Nanobody mutations against small ribosomal subunit protein uS15

Target, uS15: MSLDTTEKQQLINANQTHGTDTGSVEVQVAMLSERITKLSSHLQENKHDFSSRQGLLKMIGRRKRLLSYVRGKSEQRYNGLITKLGIRG

Starting nanobody, numbered sequentially along the chain: QVQLQESGGGLVQAGGSLRLSCAASRSIDSLFGINWYRQPPGMQRELVATIRPFGIINYADSVKGRFTISRDRARNTVYLQMNSLKPEDTGVYYCNAIRLSLDGPEQTHYWGQGTQVTVSS

A model of the two together, with the target as the first chain:
Amino acid sequence: MSLDTTEKQQLINANQTHGTDTGSVEVQVAMLSERITKLSSHLQENKHDFSSRQGLLKMIGRRKRLLSYVRGKSEQRYNGLITKLGIRG
Amino acid sequence: QVQLQESGGGLVQAGGSLRLSCAASRSIDSLFGINWYRQPPGMQRELVATIRPFGIINYADSVKGRFTISRDRARNTVYLQMNSLKPEDTGVYYCNAIRLSLDGPEQTHYWGQGTQVTVSS
């Protein structure tokens, strides 16, 4: 499950206002969060799709790594991002 | 814990308009998504519209151009403006909010009680 072009552009636009860092990591986290949500919903309907379940777990792991990177750069940046995306820590 | 309360449903003639409201008990800016679903009589619940924290909006094909989702962050409220209503739009409309898990695939879903919309011909 991937984001369509309109969803990608909306996410890029929402994150480009920060200036000094293009927000590339934040955009990646936001994109991953959307993909995780769509795939998780798919798996509630298709519980035997083990290939997609493995993909979901990989995306969760990648999001965790990106969040750790952001946290290492700035605790404030990390906290703002997880709050804005509704991620429960 | 998020509590959601829908309002604004009712009986309306075809071609009419209604505005549904979904009031949340805490800031909607800290939720991943707020959605409107509907359940037509005798049918399964279906997604109508979504709004995400960055303002990403999606609509079901059946309502595009007629329905508009919006939010009022100061009032912690999400709206569904329903114009040009058809009998096919009849159903119970539910507000749904999502919070994501950091460490797993789990999502926490919060649901309102629903509000009835009936569109007469």
């Amino acid at each position: 499950m991937s984001l369509d072009t309109t969803e990608k552009q909306q996410l890029i636009n929402a994150n480009q206002t920060h200036g000094t860092d293009t927000g590339s990591v934040e955009v990646q986290v936001a994109m991953l969060s959307e993909r995780i949500t769509k795939l998780s919903s798919h798996l509630q309907e298709n519980k035997h799709d083990f290939s997609s379940r493995q993909g979901l777990l990989k995306m969760i792991g990648r999001r965790k790594r990106l969040l750790s990177y952001v946290r290492g750069k700035s605790e404030q940046r990390y906290n703002g991002l997880i709050t804005k995306l509704g991620i429960r820590g | 814990q998020v509590q959601l309360q829908e309002s604004g449903g009712g009986l309306v003639q075809a071609g009419g308009s209604l505005r549904l409201s979904c009031a949340a008990s805490r800031s909607i800016d800290s939720l991943f998504g707020i959605n409107w679903y509907r359940q037509p009589p005798g049918m399964q619940r279906e997604l109508v519209a979504t709004i995400r924290p960055f303002g990403i909006i999606n609509y079901a094909d059946s309502v595009k151009g007629r329905f508009t989702i919006s939010r009022d962050r100061a009032r912690n409220t999400v709206y569904l403006q329903m114009n040009s209503l058809k009998p096919e739009d009849t159903g119970v409309y539910y507000c749904n909010a999502i919070r994501l898990s950091l460490d797993g695939p789990e999502q926490t879903h919060y649901w309102g009680q629903g509000t009835q919309v009936t569109v007469s011909s």

All structures and binding effects here are computed estimates, and none has been checked by experiment.

1. The first step applies Leu100Tyr/Leu102Asn to CDR3 of the starting template. Both leucines rest on target Ile87 and form backbone hydrogen bonds with target Arg88. The pair is predicted to destabilize the complex severely, and no reliable binding arrangement emerges. Disrupted pairing with the target's C-terminal tail is a possible cause.

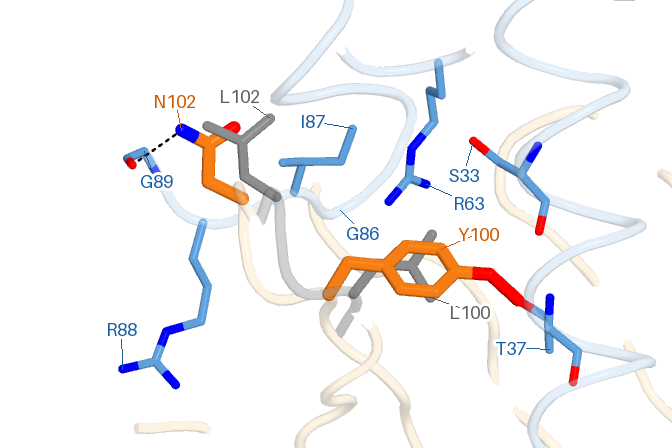
Leu100Tyr/Leu102Asn near target Arg63, Ile87 and Arg88, with old side chains in gray, new ones in orange and target residues in blue. Throughout, dashed lines are the polar contacts of just the one model drawn; the discussion ignores those that don't recur across predictions.

2. Pro53Glu/Asp103Lys replaces a CDR2 proline lying against target Lys84 and Leu85, and a CDR3 aspartate salt-bridged to target Lys64. Predicted stability hardly moves, so the template stays. Glu53 still touches Lys84, while Lys103 only grazes target Ile60. The lost salt bridge may be dispensable here, or offset by other changes.

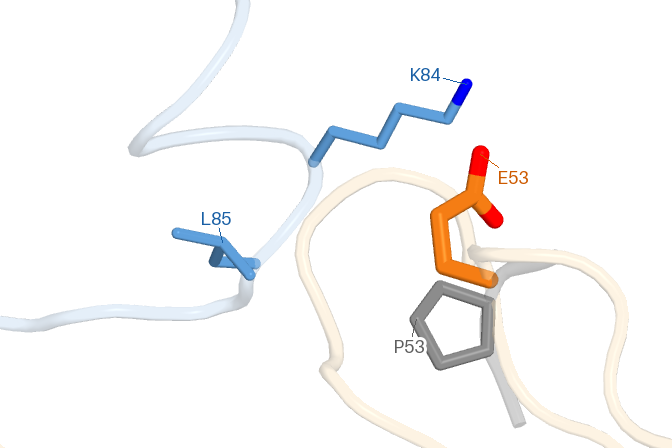
Pro53Glu beside target Lys84 and Leu85.

3. Arg99Glu reverses the charge of a CDR3 residue that sits against target Arg88. The modeled complex is about as stable as before, and the mutation is not kept. Glu99 does form a salt bridge with Arg88, but the cost of stripping water from both charges may cancel the attraction.

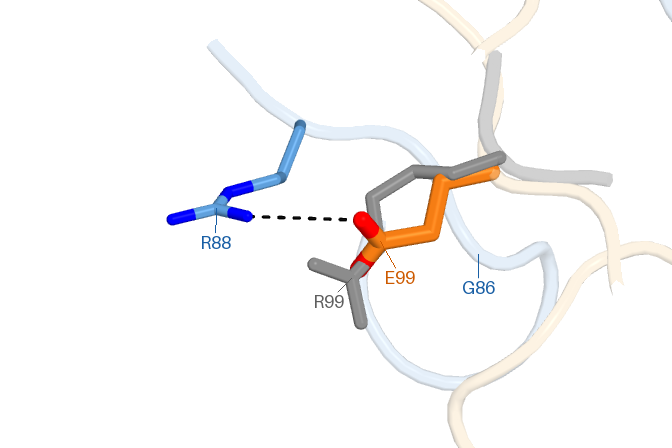
Arg99Glu with target Gly86 and Arg88.

4. Phe54Asn removes a CDR2 ring nestled among target Ala14, Asn15, Ala30, Lys84 and Leu85. This is predicted to destabilize the complex. The nanobody can no longer be placed with confidence, probably because a small polar amide cannot cover this partly hydrophobic patch.

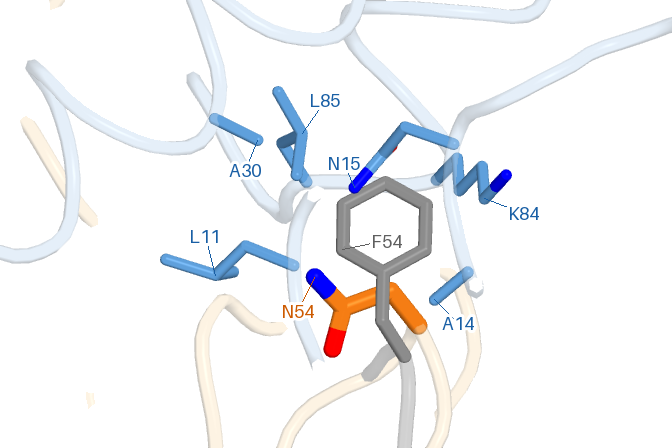
Phe54Asn among target Ala14, Asn15, Ala30, Lys84 and Leu85.

5. In CDR3, Asp103His/Pro105Lys changes the aspartate paired with target Lys64 and a proline that contacts target Leu56 and Ile60 and bonds through its backbone to target Ser40. The prediction is a less stable complex, with no dependable binding geometry. Losing proline's rigidity or adding positive charge near a basic surface could be responsible.

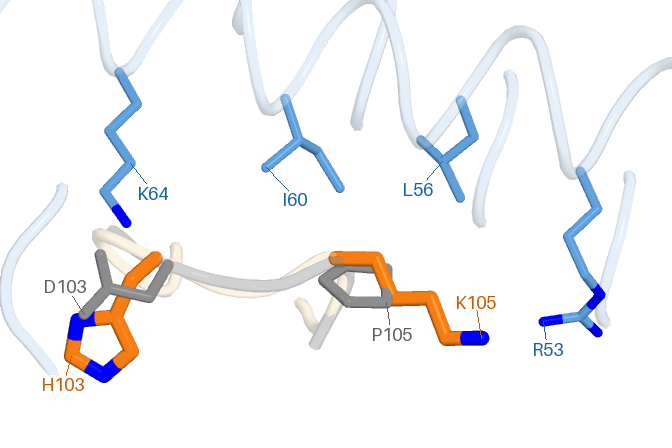
Asp103His/Pro105Lys near target Arg53, Leu56, Ile60 and Lys64.

6. Phe54Tyr/Leu102Tyr alters the ring beside target Ala30 and Leu85 and the leucine touching target Ile87 and Gly89. Together they are predicted to stabilize the complex, and this becomes the template. Both tyrosines keep the old contacts, with Tyr54 adding target Leu11 and Tyr102 adding target Lys64 and Leu67. Broader packing likely helps, though neither mutation is tested alone.

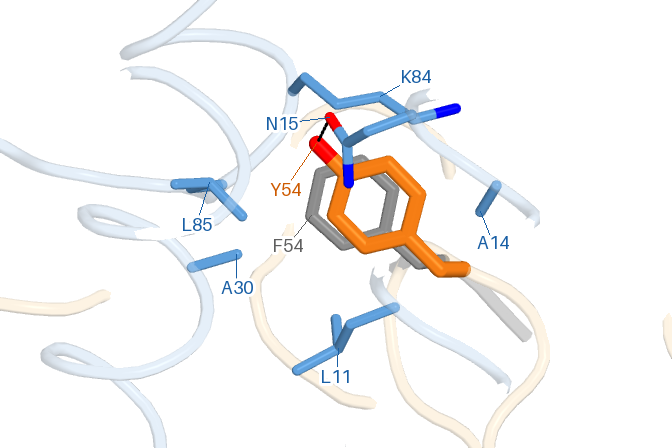
Phe54Tyr with target Leu11, Ala14, Ala30 and Leu85.

7. Tyr102Gln takes away the ring lying on target Lys64, Leu67, Ile87 and Gly89. Modeled stability falls, so tyrosine stays. Gln102 keeps the backbone bond to target Arg88 and gains a hydrogen bond to target Tyr78, but loses Lys64. Nonpolar bulk seems to be worth more here than an added polar bond.

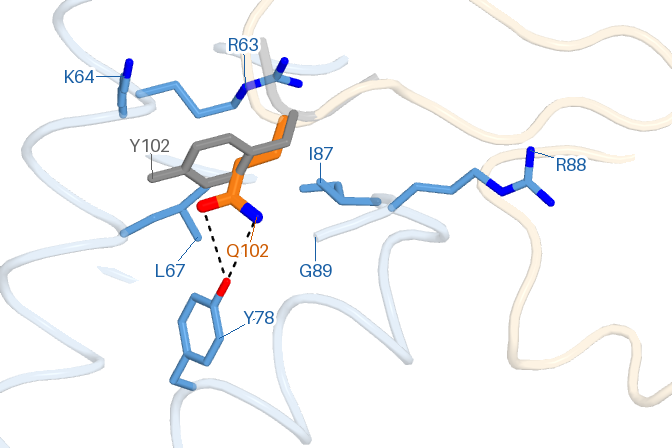
Tyr102Gln near target Lys64, Leu67, Tyr78 and Ile87.

8. Leu100His/Gln107Val changes two CDR3 residues: the leucine along target Gly86 to Arg88 and a glutamine against target Thr37. The combination is predicted to stabilize the complex and is carried forward. The nanobody shifts, and Val107 meets target Ser40. His100 fits among target Ser33, Ile36, Arg63 and Ile87, hydrogen bonding to Thr37 and Arg63, while binder Tyr54 gains a bond to target Glu34. Histidine's compact polar ring plausibly suits this mixed site, although valine and the shift may contribute.

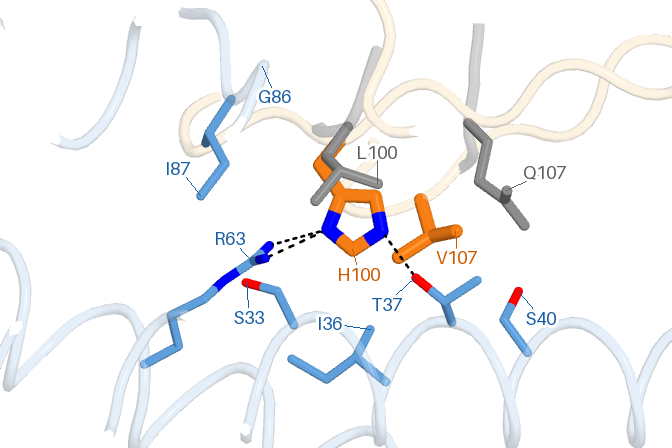
Leu100His/Gln107Val with target Ser33, Ile36, Thr37, Ser40 and Arg63.

9. Ser30Tyr/His100Tyr enlarges a CDR1 serine that skims target Gly86 and Arg88, and the histidine bonded to target Thr37 and Arg63. A large destabilization is predicted, and no trustworthy docked structure results. Both designs with Tyr100 behave this way, suggesting that it is too bulky, though each carries a second mutation.

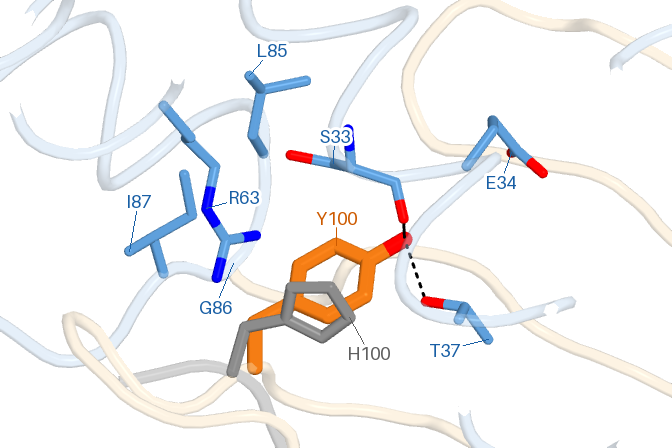
His100Tyr near target Ser33, Thr37, Arg63 and Ile87.

10. Pro53Ala trims a CDR2 residue that now only brushes target Lys84, Leu85 and Gly86. It is predicted to stabilize the complex and joins the template. Ala53 touches the same residues just as lightly, and the salt bridge from binder Arg45 to target Glu45 disappears, so the contacts do not explain the gain.

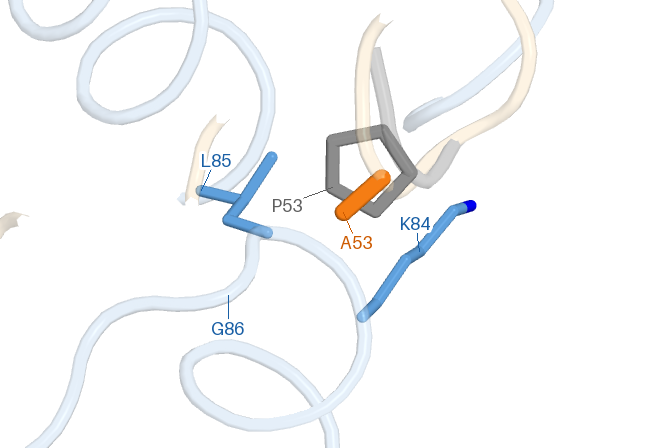
Pro53Ala beside target Lys84, Leu85 and Gly86.

11. His100Gln/Ser101Leu replaces the histidine held by target Thr37 and Arg63, and its neighbor, which lightly touches target Arg63, Ile87 and Arg88. This step is expected to destabilize the complex. Gln100 reproduces histidine's side-chain bonds and Leu101 reaches target Gly89, but binder residues 100 and 102 lose their backbone bonds to Arg88. That lost pairing is the likely cost.

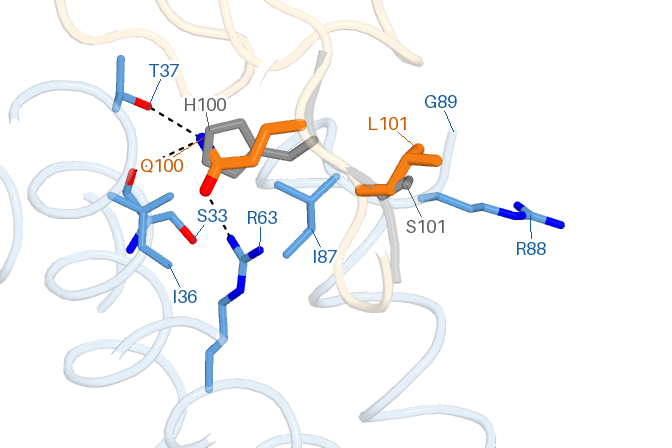
His100Gln/Ser101Leu with target Thr37, Arg63, Arg88 and Gly89.

12. Asp29Asn/Val107Asn alters a CDR1 aspartate at the edge of target Gly86 and Arg88, and the valine against target Ser40. Predicted stability drops sharply. Asn29 grazes Gly86, Asn107 makes only faint contact with the target helix, and binder Trp111 loses its bond to target Gln44. Looser helix packing or the loss of negative charge near Arg88 could explain it.

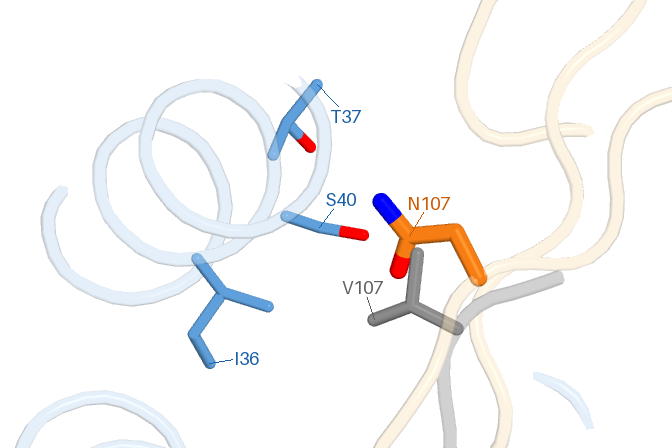
Val107Asn near target Ile36, Thr37 and Ser40.

13. Ile57Val/Tyr102Phe shortens a CDR2 residue that scarcely reaches target Gln10 and removes the hydroxyl from a ring contacting the target's Leu67, Ile82 and tail. The predicted effect is neutral, leaving the template unchanged. Val57 has no consistent partner, while Phe102 retains the tail packing and backbone bond, so the hydroxyl appears unnecessary.

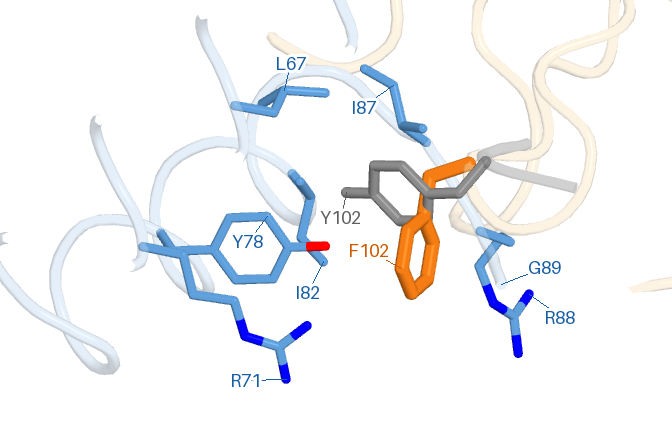
Tyr102Phe among target Leu67, Tyr78, Ile82 and Ile87.

14. Ser101Asp/His109Ala changes the serine loosely touching target Arg63, Ile87 and Arg88, and a CDR3 histidine that bonds to target Ser40 and lies against Ser41 and Gln44. The mutations are predicted to destabilize the complex. Asp101 gains no salt bridge, Ala109 loses steady contact, and binder Trp111 releases Gln44. Reduced contact with this helix is a plausible reason.

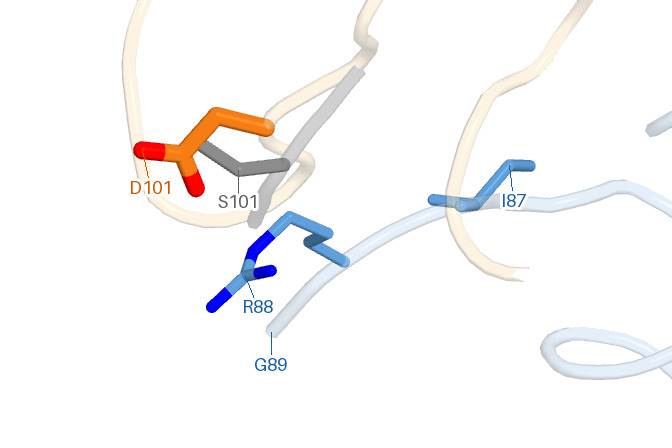
Ser101Asp beside target Ile87, Arg88 and Gly89.

15. Ala53Ile/His100Leu puts a branched side chain where alanine skims target Lys84 to Gly86, and restores leucine where histidine bonds to target Thr37 and Arg63. The modeled complex is strongly destabilized, with no well-defined placement. Leucine cannot make those side-chain bonds, and isoleucine may also crowd CDR2.

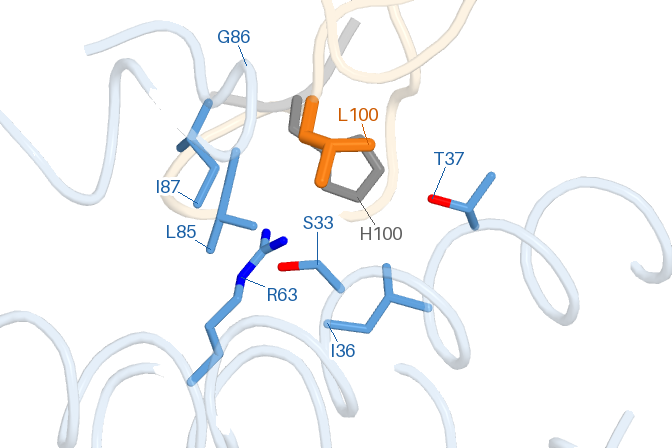
His100Leu near target Ser33, Thr37, Arg63 and Ile87.

16. Arg99Asn/His100Leu pairs the same histidine replacement with a change to the arginine now barely reaching target Arg88 and Gly89. Heavy destabilization is again predicted. Asn99 and Leu100 both contact the target's tail, but histidine's bonds to target Thr37 and Arg63 vanish, and binder Ile98, Glu106 and Val107 lose helix contacts. The shared Leu100 is the likeliest cause, although it is not isolated.

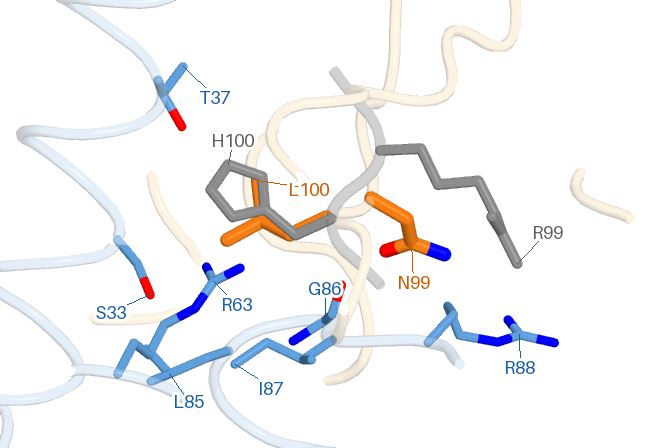
Arg99Asn/His100Leu with target Thr37, Arg63, Gly86 and Arg88.

17. Arg99Asp/Asp103Glu changes two residues with only marginal contacts, the arginine to target Arg88 and Gly89 and the aspartate to Gly89. This is predicted to stabilize the complex and becomes the template. Asp99 forms a salt bridge with Arg88, Glu103 forms one with target Lys64, and binder Phe32 gains a backbone bond to target Gly86. Charge matching probably helps, though step 3 cautions against crediting the Arg88 bridge alone.

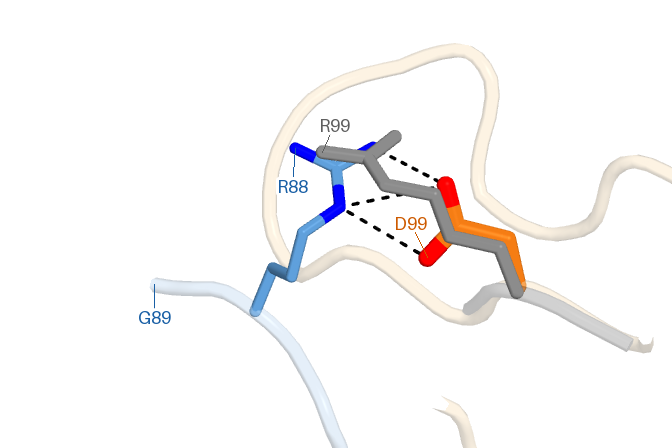
Arg99Asp beside target Arg88 and Gly89.

18. Phe32Tyr adds a hydroxyl to the CDR1 ring resting on target Ser33 and Glu34. Computed stability is essentially unchanged, and phenylalanine stays. Tyr32 hydrogen bonds to Glu34 and touches target Thr37, but binder Arg52 loses its packing against Glu34, so the effects may cancel.

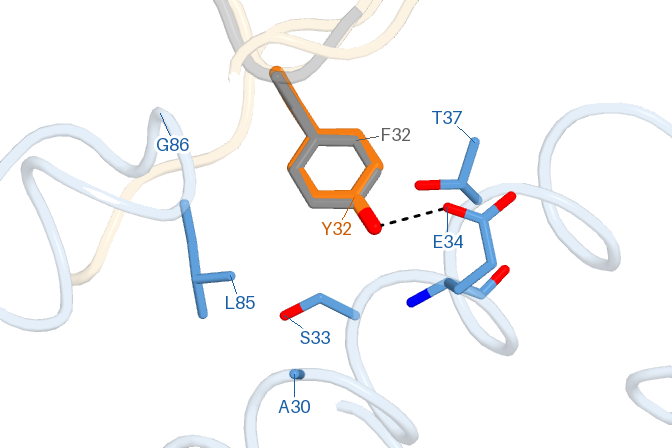
Phe32Tyr near target Ser33, Glu34 and Thr37.

The best design comes from step 17 and carries Pro53Ala/Phe54Tyr/Arg99Asp/Leu100His/Leu102Tyr/Asp103Glu/Gln107Val. Its interface is modeled with confidence, and the complex is predicted to be far more stable than the starting one.

Final sequence: QVQLQESGGGLVQAGGSLRLSCAASRSIDSLFGINWYRQPPGMQRELVATIRAYGIINYADSVKGRFTISRDRARNTVYLQMNSLKPEDTGVYYCNAIDHSYEGPEVTHYWGQGTQVTVSS

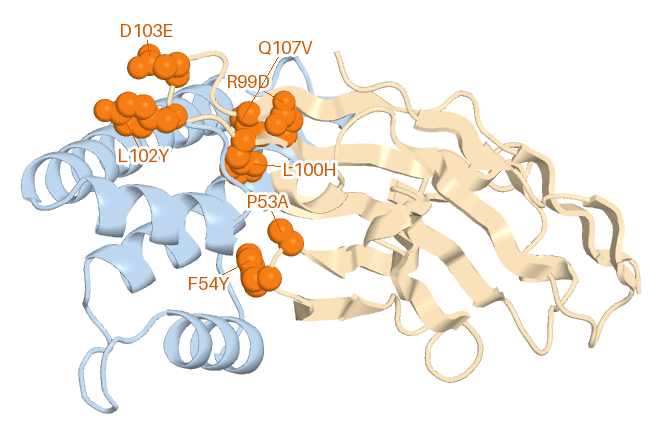
The whole final complex, with the target in pale blue, the binder in pale orange and side chains that differ from the start as orange spheres.

Against this target, the predictions favor a CDR3 that pairs with the C-terminal tail while also holding the neighboring helices. Binder positions 100 and 102 are central, since both bond to the backbone of target Arg88. The favored designs have histidine at 100, reaching target Thr37 and Arg63, and an aromatic ring at 102. Binder Val107, His109 and Trp111 cover the target helix from Ile36 to Gln44, while acidic residues at 99 and 103 complement target Arg88 and Lys64.

Outside CDR3, the models favor an aromatic residue at 54 against target Leu11 and Leu85, with a small alanine at 53. Either phenylalanine or tyrosine serves at 32, and binder Arg52, never mutated, pairs with target Glu34.

The predictions argue against a polar amide in place of the ring at 54 or 102. Less certainly, because these mutations come in pairs, they also disfavor tyrosine, leucine or glutamine at 100, asparagine at 107 and alanine at 109. An extra hydrogen bond or salt bridge does not by itself ensure a predicted gain, so avoid trading packing or backbone pairing to get one.